The starting design was a nanobody modelled against an Asp23/Gls24 family envelope stress response protein from Actinomycetes. None of the binders described here was made or assayed, so every structure and outcome is a prediction.

Target sequence: MNSSGEVIAAILAALDTIDGLRPANTLGTEPPAWWPWDARGFAVDLTPTRVEVRVTAAQLPLTPLLDKAGEAVRAALAGTPWSDARVRLVVTELDAAAFDGEGRVT

Starting nanobody: EVQLVESGGGLVQAGGSLRLSCAASGFTFDIEFMDWYRQAPGKQRVVVASILETGSTGYSNSVKGRFTISRDNAKNTVYLQMNSLKPEDTAVYYCAAPSYDEYDELPQYWGQGTQVTVSS

Here is the predicted structure of the unmutated complex.
């Protein structure tokens, strides 16, 4: 169990639980119809020791979103060969609709 | 030692402008994004604007169209140009900059703040 494709799918599923974040669109367009994998997986760089996920944020402030997403991704890596990998989330774009600036900072 | 130092606050009449600066020093890793927050008397600190390393920006609805965040990456400095100021903008303005450390954790760093007072 735990091919890189399976782990990438688990990471993407973890991100789906976080309102205000989505995987970055690294292709800039829809994938070709013949593409057999989830194209959102291009937002995930997976090496033996590192997991980097590029994201688009649709809410402010960013830090609580990234903290929550990081915990979800680490939970998804538990029990896999990447359980000890370093996790980074990189915000590459702010959605033009990121107008939740009335949000509270605790 | 990591430091964020805000400057440019002061007293200004409604309709006026101010430009805040935040200089970051002592970071050993790249700063992924920088933010401005503000805290009005008796209120919680809220985000005002964010800017990514790529230059992408986001604003709260209360300041959109009036405030502009910008960044000088060579100086690790972020600016907030505040135009058409209103008494409601009166607050202490804080700069914040999270930075991934060598353990890939994302600690948040804060400045001490700069007071902006807008008189009617």
């Amino acid at each position: 169990m735990n091919s890189s494709g399976e782990v990438i799918a688990a990471i993407l599923a973890a991100l789906d639980t976080i309102d205000g974040l989505r995987p970055a669109n690294t292709l800039g367009t829809e994938p070709p119809a013949w593409w057999p994998w989830d194209a959102r997986g291009f937002a995930v760089d997976l090496t033996p020791t590192r997991v980097e996920v590029r994201v688009t944020a649709a809410q402010l402030p960013l830090t609580p979103l990234l903290d929550k997403a990081g915990e979800a991704v680490r939970a998804a890596l538990a029990g896999t060969p990447w359980s000890d990998a370093r996790v980074r989330l990189v915000v590459t774009e702010l959605d033009a609709a990121a107008f939740d600036g009335e949000g509270r900072v605790t | 030692e990591v430091q964020l130092v805000e400057s440019g606050g002061g007293l200004v009449q409604a309709g006026g402008s101010l430009r805040l600066s935040c200089a970051a020093s002592g970071f050993t890793f790249d700063i992924e994004f920088m933010d401005w927050y503000r805290q009005a008397p008796g209120k919680q600190r809220v985000v005002v604007a964010s800017i990514l390393e790529t230059g992408s920006t986001g604003y709260s609805n209360s300041v959109k169209g009036r405030f502009t965040i910008s960044r000088d990456n060579a100086k690790n400095t972020v600016y907030l140009q505040m135009n058409s100021l209103k008494p409601e903008d009166t607050a202490v303005y804080y700069c914040a900059a999270p930075s991934y450390d060598e353990y890939d954790e994302l600690p948040q760093y804060w400045g001490q703040g700069t007071q902006v007072t807008v008189s009617s």

Residues are numbered sequentially along each chain, without an antibody scheme. In CDR1, Phe33 rested on the target's helical Leu62 and Leu66, while Leu52 in CDR2 lay along target residues Val91 to Leu94. From CDR3, Tyr100 hydrogen-bonded to the backbone of target Leu89, and Asp104 formed salt bridges with target Arg86 and Arg88. The framework contributed too, with Val47 covering target Leu60 and Pro61. Each step was compared with the parent, the best design up to that point.

Step 1 changed Ser56 to Tyr and Thr57 to Tyr, and the variant ranked far worse. Ser56 had hydrogen-bonded to the backbone of target Leu94, which Thr57 only grazed. No reliable pose emerged, perhaps because two aromatic rings were too bulky for this edge of CDR2.

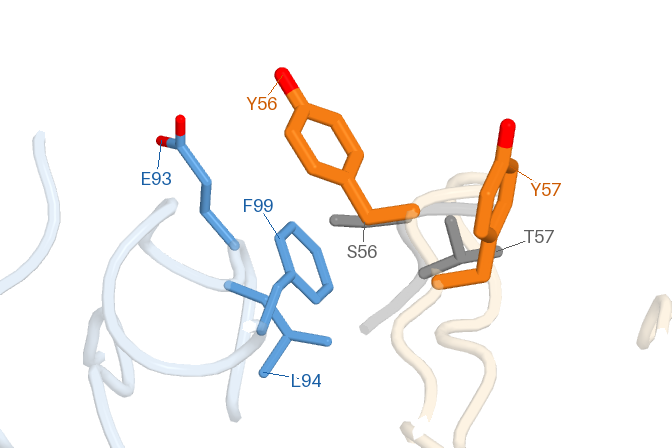
Ser56 to Tyr and Thr57 to Tyr, with old side chains gray, new ones orange, and target Glu93, Leu94 and Phe99 blue. Dashes in these pictures mark polar contacts in a single prediction; the description keeps to bonds found in a majority of the models.

Step 2, Thr57 to Ala with Gly58 to Ala, gave a better predicted binder, which became the parent. Position 57 stayed peripheral, but Ala58 packed against target Leu60 and Phe99, where glycine had made little contact. A methyl group plausibly suited this hydrophobic patch, although neither substitution was tried alone. Elsewhere, binder Lys64 and Glu102 gained hydrogen bonds to the target, while Ser56 lost its own.

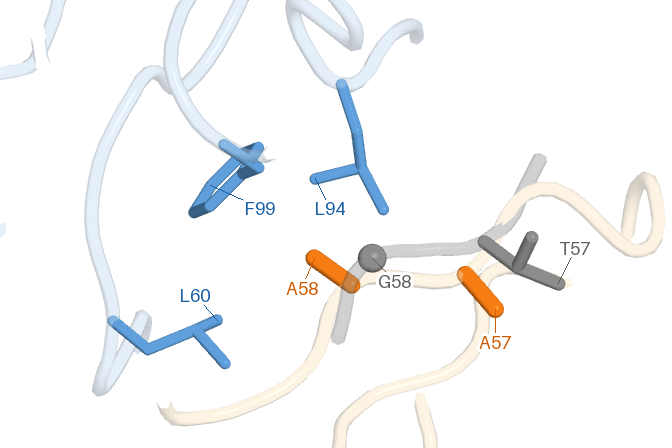
Gly58 to Ala and Thr57 to Ala beside target Leu60, Leu94 and Phe99.

In step 3, Leu52 to Phe and Ser56 to Val made predicted affinity fall sharply. Leu52 had fitted along target Val91 to Leu94, with Ser56 at the fringe, and the variant could not be placed with confidence. A rigid ring may have fitted that stretch poorly, though valine could share the blame.

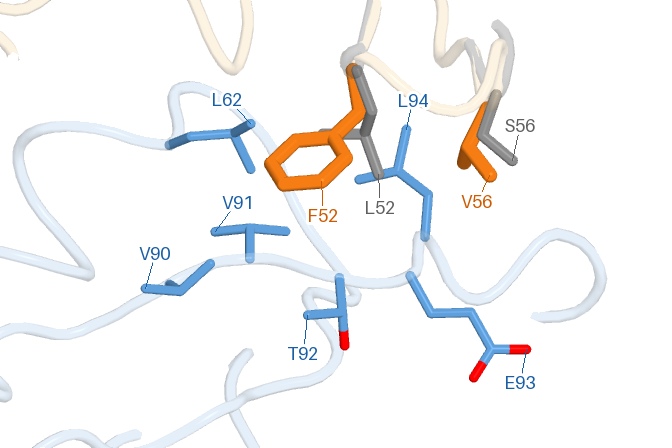
Leu52 to Phe and Ser56 to Val, laid onto the parent's pose, with target Leu62 and Val90 to Leu94.

Step 4 paired Leu52 to Glu with Leu106 to Phe and was predicted to be very harmful. Both leucines had supplied nonpolar packing, Leu106 against target Leu66. With no dependable pose to inspect, a buried charge at 52 and crowding at 106 were only possible explanations.

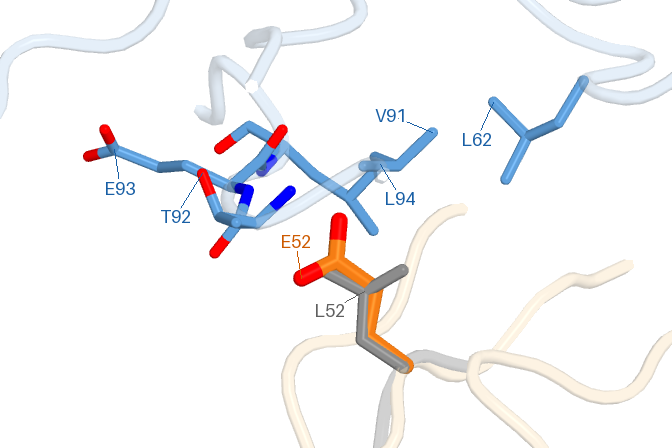
Leu52 to Glu, overlaid on the parent's pose, near target Leu62 and Val91 to Leu94.

Phe33 to Val and Glu102 to Tyr, in step 5, ranked far worse. The complex became uncertain. Phe33 had spanned target Leu62, Thr63 and Leu66, which valine was probably too short to do. Glu102 had bonded to target Arg86 through its backbone, making the effect of a new side chain there harder to judge.

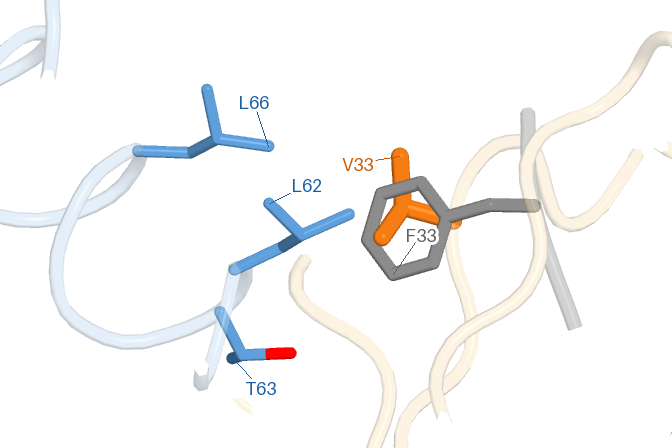
Phe33 to Val with target Leu62, Thr63 and Leu66.

Step 6 introduced Glu32 to Phe and Asp104 to Glu, producing a much poorer predicted binder. Glu32 had only brushed target Val90, whereas Asp104 had paired with target Arg86 and Arg88. The variant had no trustworthy pose, and either the new ring or the longer acid could have been responsible.

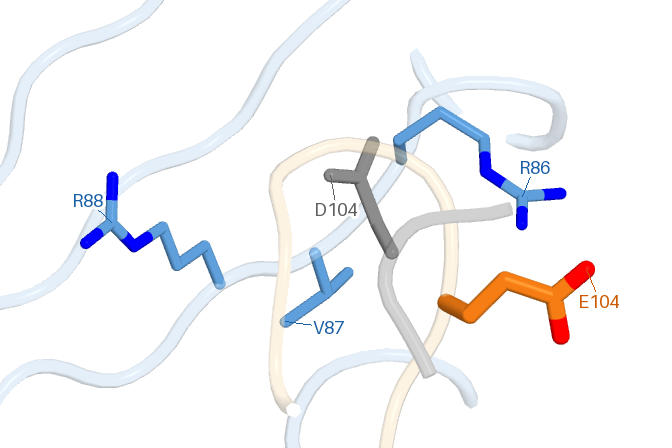
Asp104 to Glu beside target Arg86, Val87 and Arg88.

With Pro98 to Ala and Glu105 to Asn in step 7, predicted affinity rose, and both were carried forward. Position 98 skimmed target Thr63 before and after, and position 105 made no lasting contact, so their contacts did not explain the gain. CDR3 may have settled differently without the proline or the charge. Elsewhere, Ala58 added packing against target Leu94, and binder Glu102 lost its hydrogen bond.

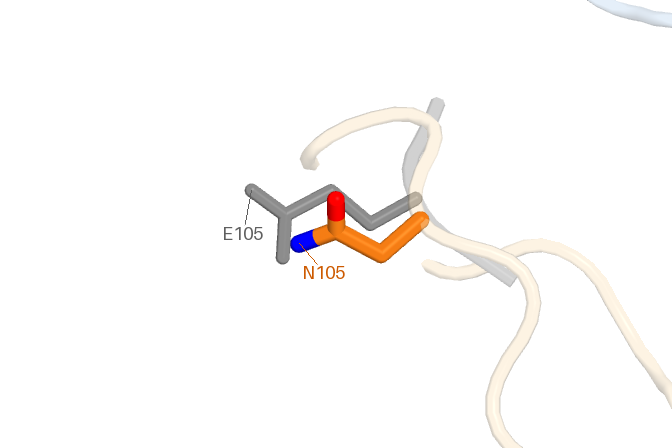
Glu105 to Asn, with no target residue near enough to draw.

Step 8 combined Ser56 to Arg with Asp104 to Gly and ranked far worse. Like serine, Arg56 made only glancing contact around target Glu93 and Leu94. Asp104 had no steady partner in this parent, so broken salt bridges were not an obvious cause, and Gly104 merely brushed target Arg74, Arg86 and Val87. The pose shifted, possibly because glycine loosened CDR3 or arginine was awkward to accommodate.

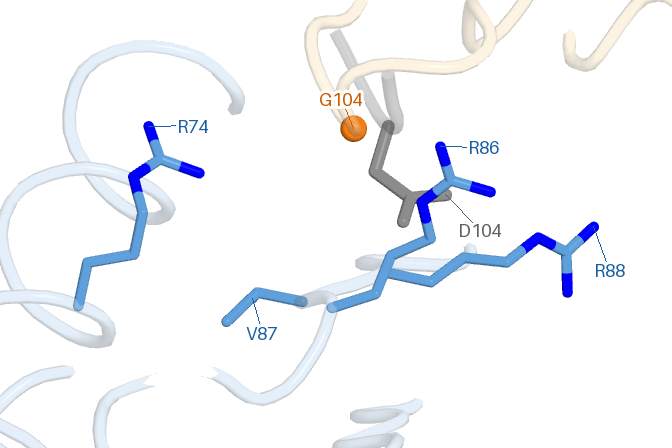
Asp104 to Gly with target Arg74, Arg86, Val87 and Arg88.

Step 9, Ser50 to Asp with Tyr100 to Phe, was predicted to be harmful. Asp50 pressed against target Leu60 and Leu62, which serine had hardly reached. The ring at 100 left target Arg88 for Leu66 and Leu89 to Val91. The cost of stripping water from a carboxylate beside leucines may have outweighed that new packing, although the two effects were not separated.

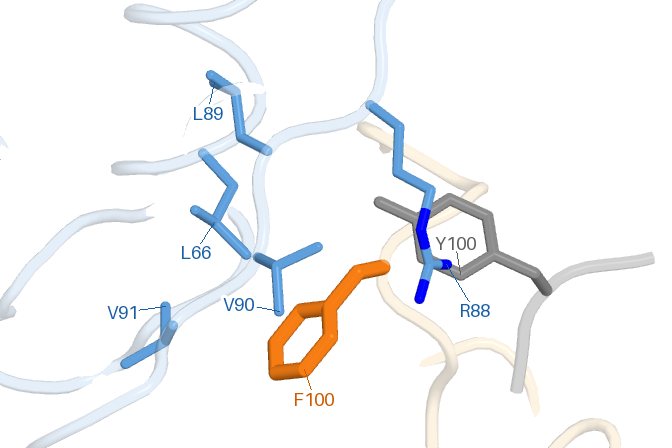
Tyr100 to Phe, with the parent laid onto the new pose, near target Leu66 and Arg88 to Val91.

Step 10 changed only Phe33 to Leu, and predicted affinity fell steeply. Leucine kept contact with target Leu62 but lost Thr63 and Leu66. New polar contacts from binder Glu32 and Tyr100 did not compensate. This single substitution suggested that hydrophobicity was not enough here, and that the ring's breadth mattered.

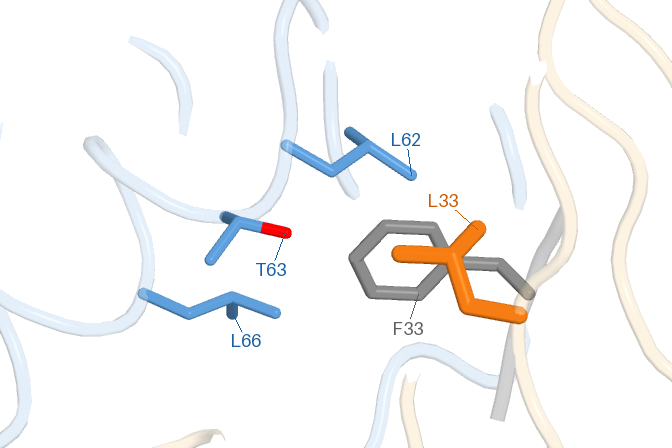
Phe33 to Leu beside target Leu62, Thr63 and Leu66.

Pro107 to Ile, in step 11, ranked better and gave the next parent. Neither residue touched the target steadily, but the pose shifted and neighbouring Leu106 gained packing against target Thr63. Proline restricts the backbone, so replacing it may have let CDR3 present its other side chains more favorably.

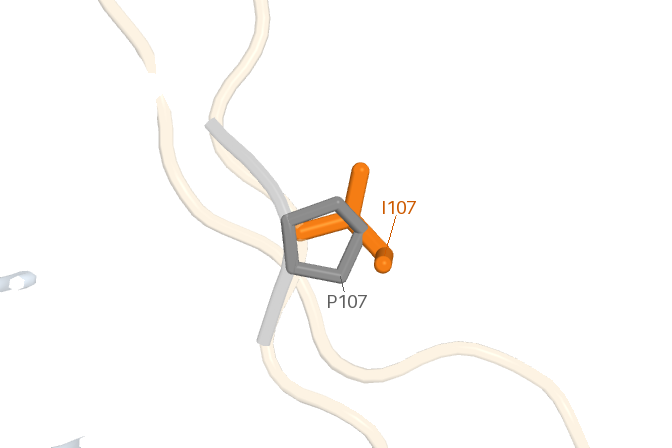
Pro107 to Ile, with no target residue within drawing range.

Step 12 brought Ala58 to Tyr and Tyr100 to Asp, and the result was a far poorer predicted binder. No convincing pose remained. Tyrosine probably overfilled the space Ala58 had occupied among target Leu60, Leu94 and Phe99. Aspartate, meanwhile, removed the side chain that had lain on target Arg88 and bonded to the Leu89 backbone.

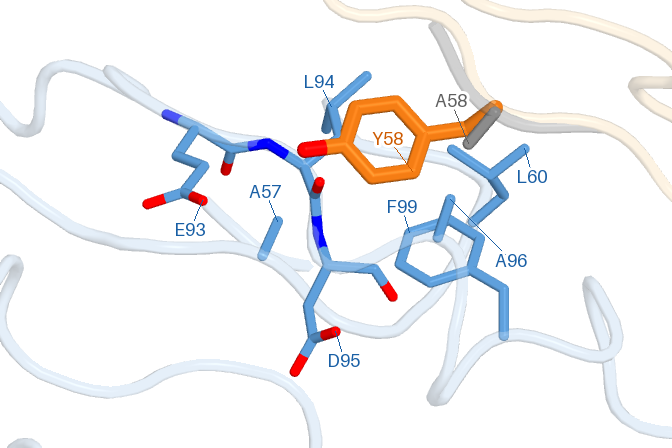
Ala58 to Tyr, laid onto the parent's pose, among target residues including Leu60, Leu94 and Phe99.

In step 13, Phe33 to Arg was predicted to be severely harmful. The nanobody no longer had a well-defined placement. A flexible, charged side chain was presumably a poor replacement for the ring covering target Leu62, Thr63 and Leu66, a largely nonpolar surface.

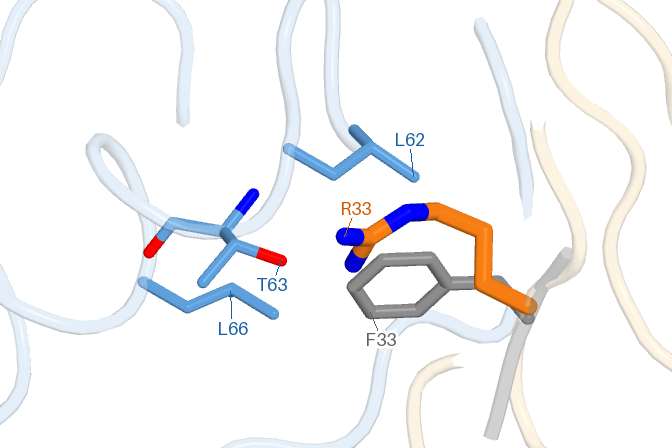
Phe33 to Arg, overlaid on the parent's pose, with target Leu62, Thr63 and Leu66.

Step 14, Asp104 to Met, was predicted to be harmless but no help, so the parent stayed. In this parent, Asp104 formed salt bridges with target Arg50 and Arg88. Methionine instead packed against both and kept contact with target Arg86, while binder Glu32 picked up a bridge to Arg88. Packing along the arginines and the replacement bridge may together have offset the loss.

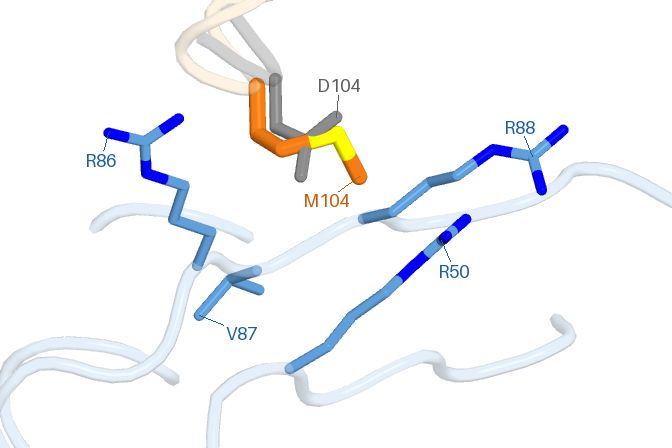
Asp104 to Met among target Arg50, Arg86, Val87 and Arg88.

Step 15 changed the binder's Ser50 to Glu and ranked worse. Serine had packed on target Leu60, and glutamate reached Leu62 as well. However, the pose moved, separating Phe33 from target Thr63 and Ala58 from target Leu60. As in step 9, an acid seemed ill suited to these leucines.

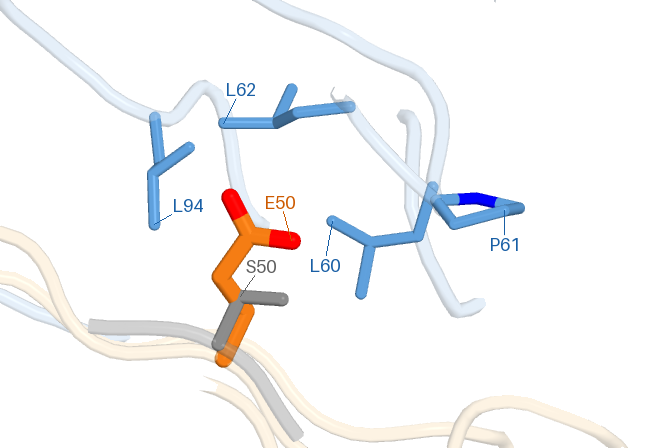
Ser50 to Glu near target Leu60, Pro61, Leu62 and Leu94.

Ser56 to Ala, in step 16, left predicted affinity about level and was not kept. Alanine rested against target Leu94, which serine had only grazed. Serine's early hydrogen bond was already absent, so exchanging one small residue for another probably had little to cost or offer.

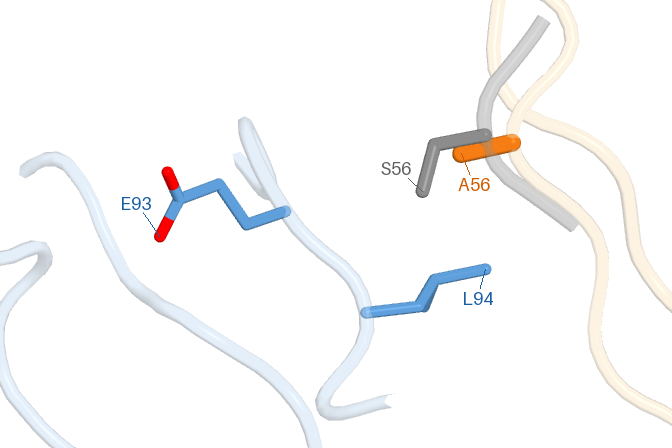
Ser56 to Ala beside target Glu93 and Leu94.

The best design overall came from step 11 and carried Thr57 to Ala, Gly58 to Ala, Pro98 to Ala, Glu105 to Asn and Pro107 to Ile. It ranked far better than the start, and its interface was predicted with confidence.

Final nanobody: EVQLVESGGGLVQAGGSLRLSCAASGFTFDIEFMDWYRQAPGKQRVVVASILETGSAAYSNSVKGRFTISRDNAKNTVYLQMNSLKPEDTAVYYCAAASYDEYDNLIQYWGQGTQVTVSS

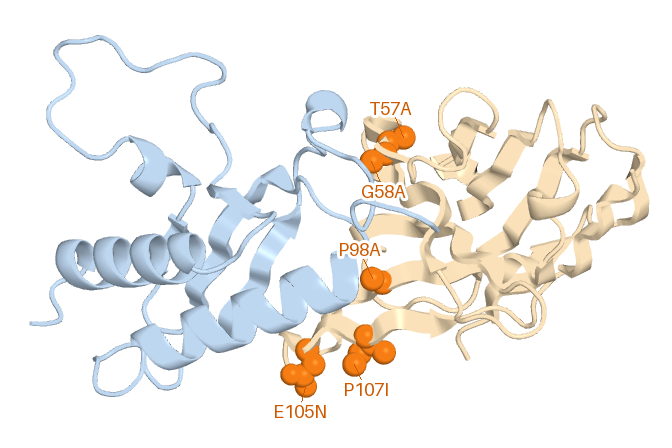
The whole final complex, with the target pale blue, the binder pale orange and side chains that differ from the start as orange spheres.

Against this target, the predictions favored closely fitted nonpolar side chains: the binder's broad Phe33 on the helix bearing Leu62 and Leu66, Leu52 along target Val91 to Leu94, and a small Ala58 among target Leu60, Leu94 and Phe99. In CDR3, the favored design kept Tyr100 against target Arg88 and Leu89, with Leu106 and a hydrogen-bonding Gln108 at target Thr63. Binder position 104 accepted aspartate or methionine beside the target's arginines, and position 56 accepted serine or alanine. Away from direct contact, isoleucine was preferred to proline at 107. The predictions argued against smaller or charged residues at binder position 33, acids at 50 and, on the evidence of paired substitutions only, replacing Leu52 or Tyr100 or adding bulk at 56 to 58.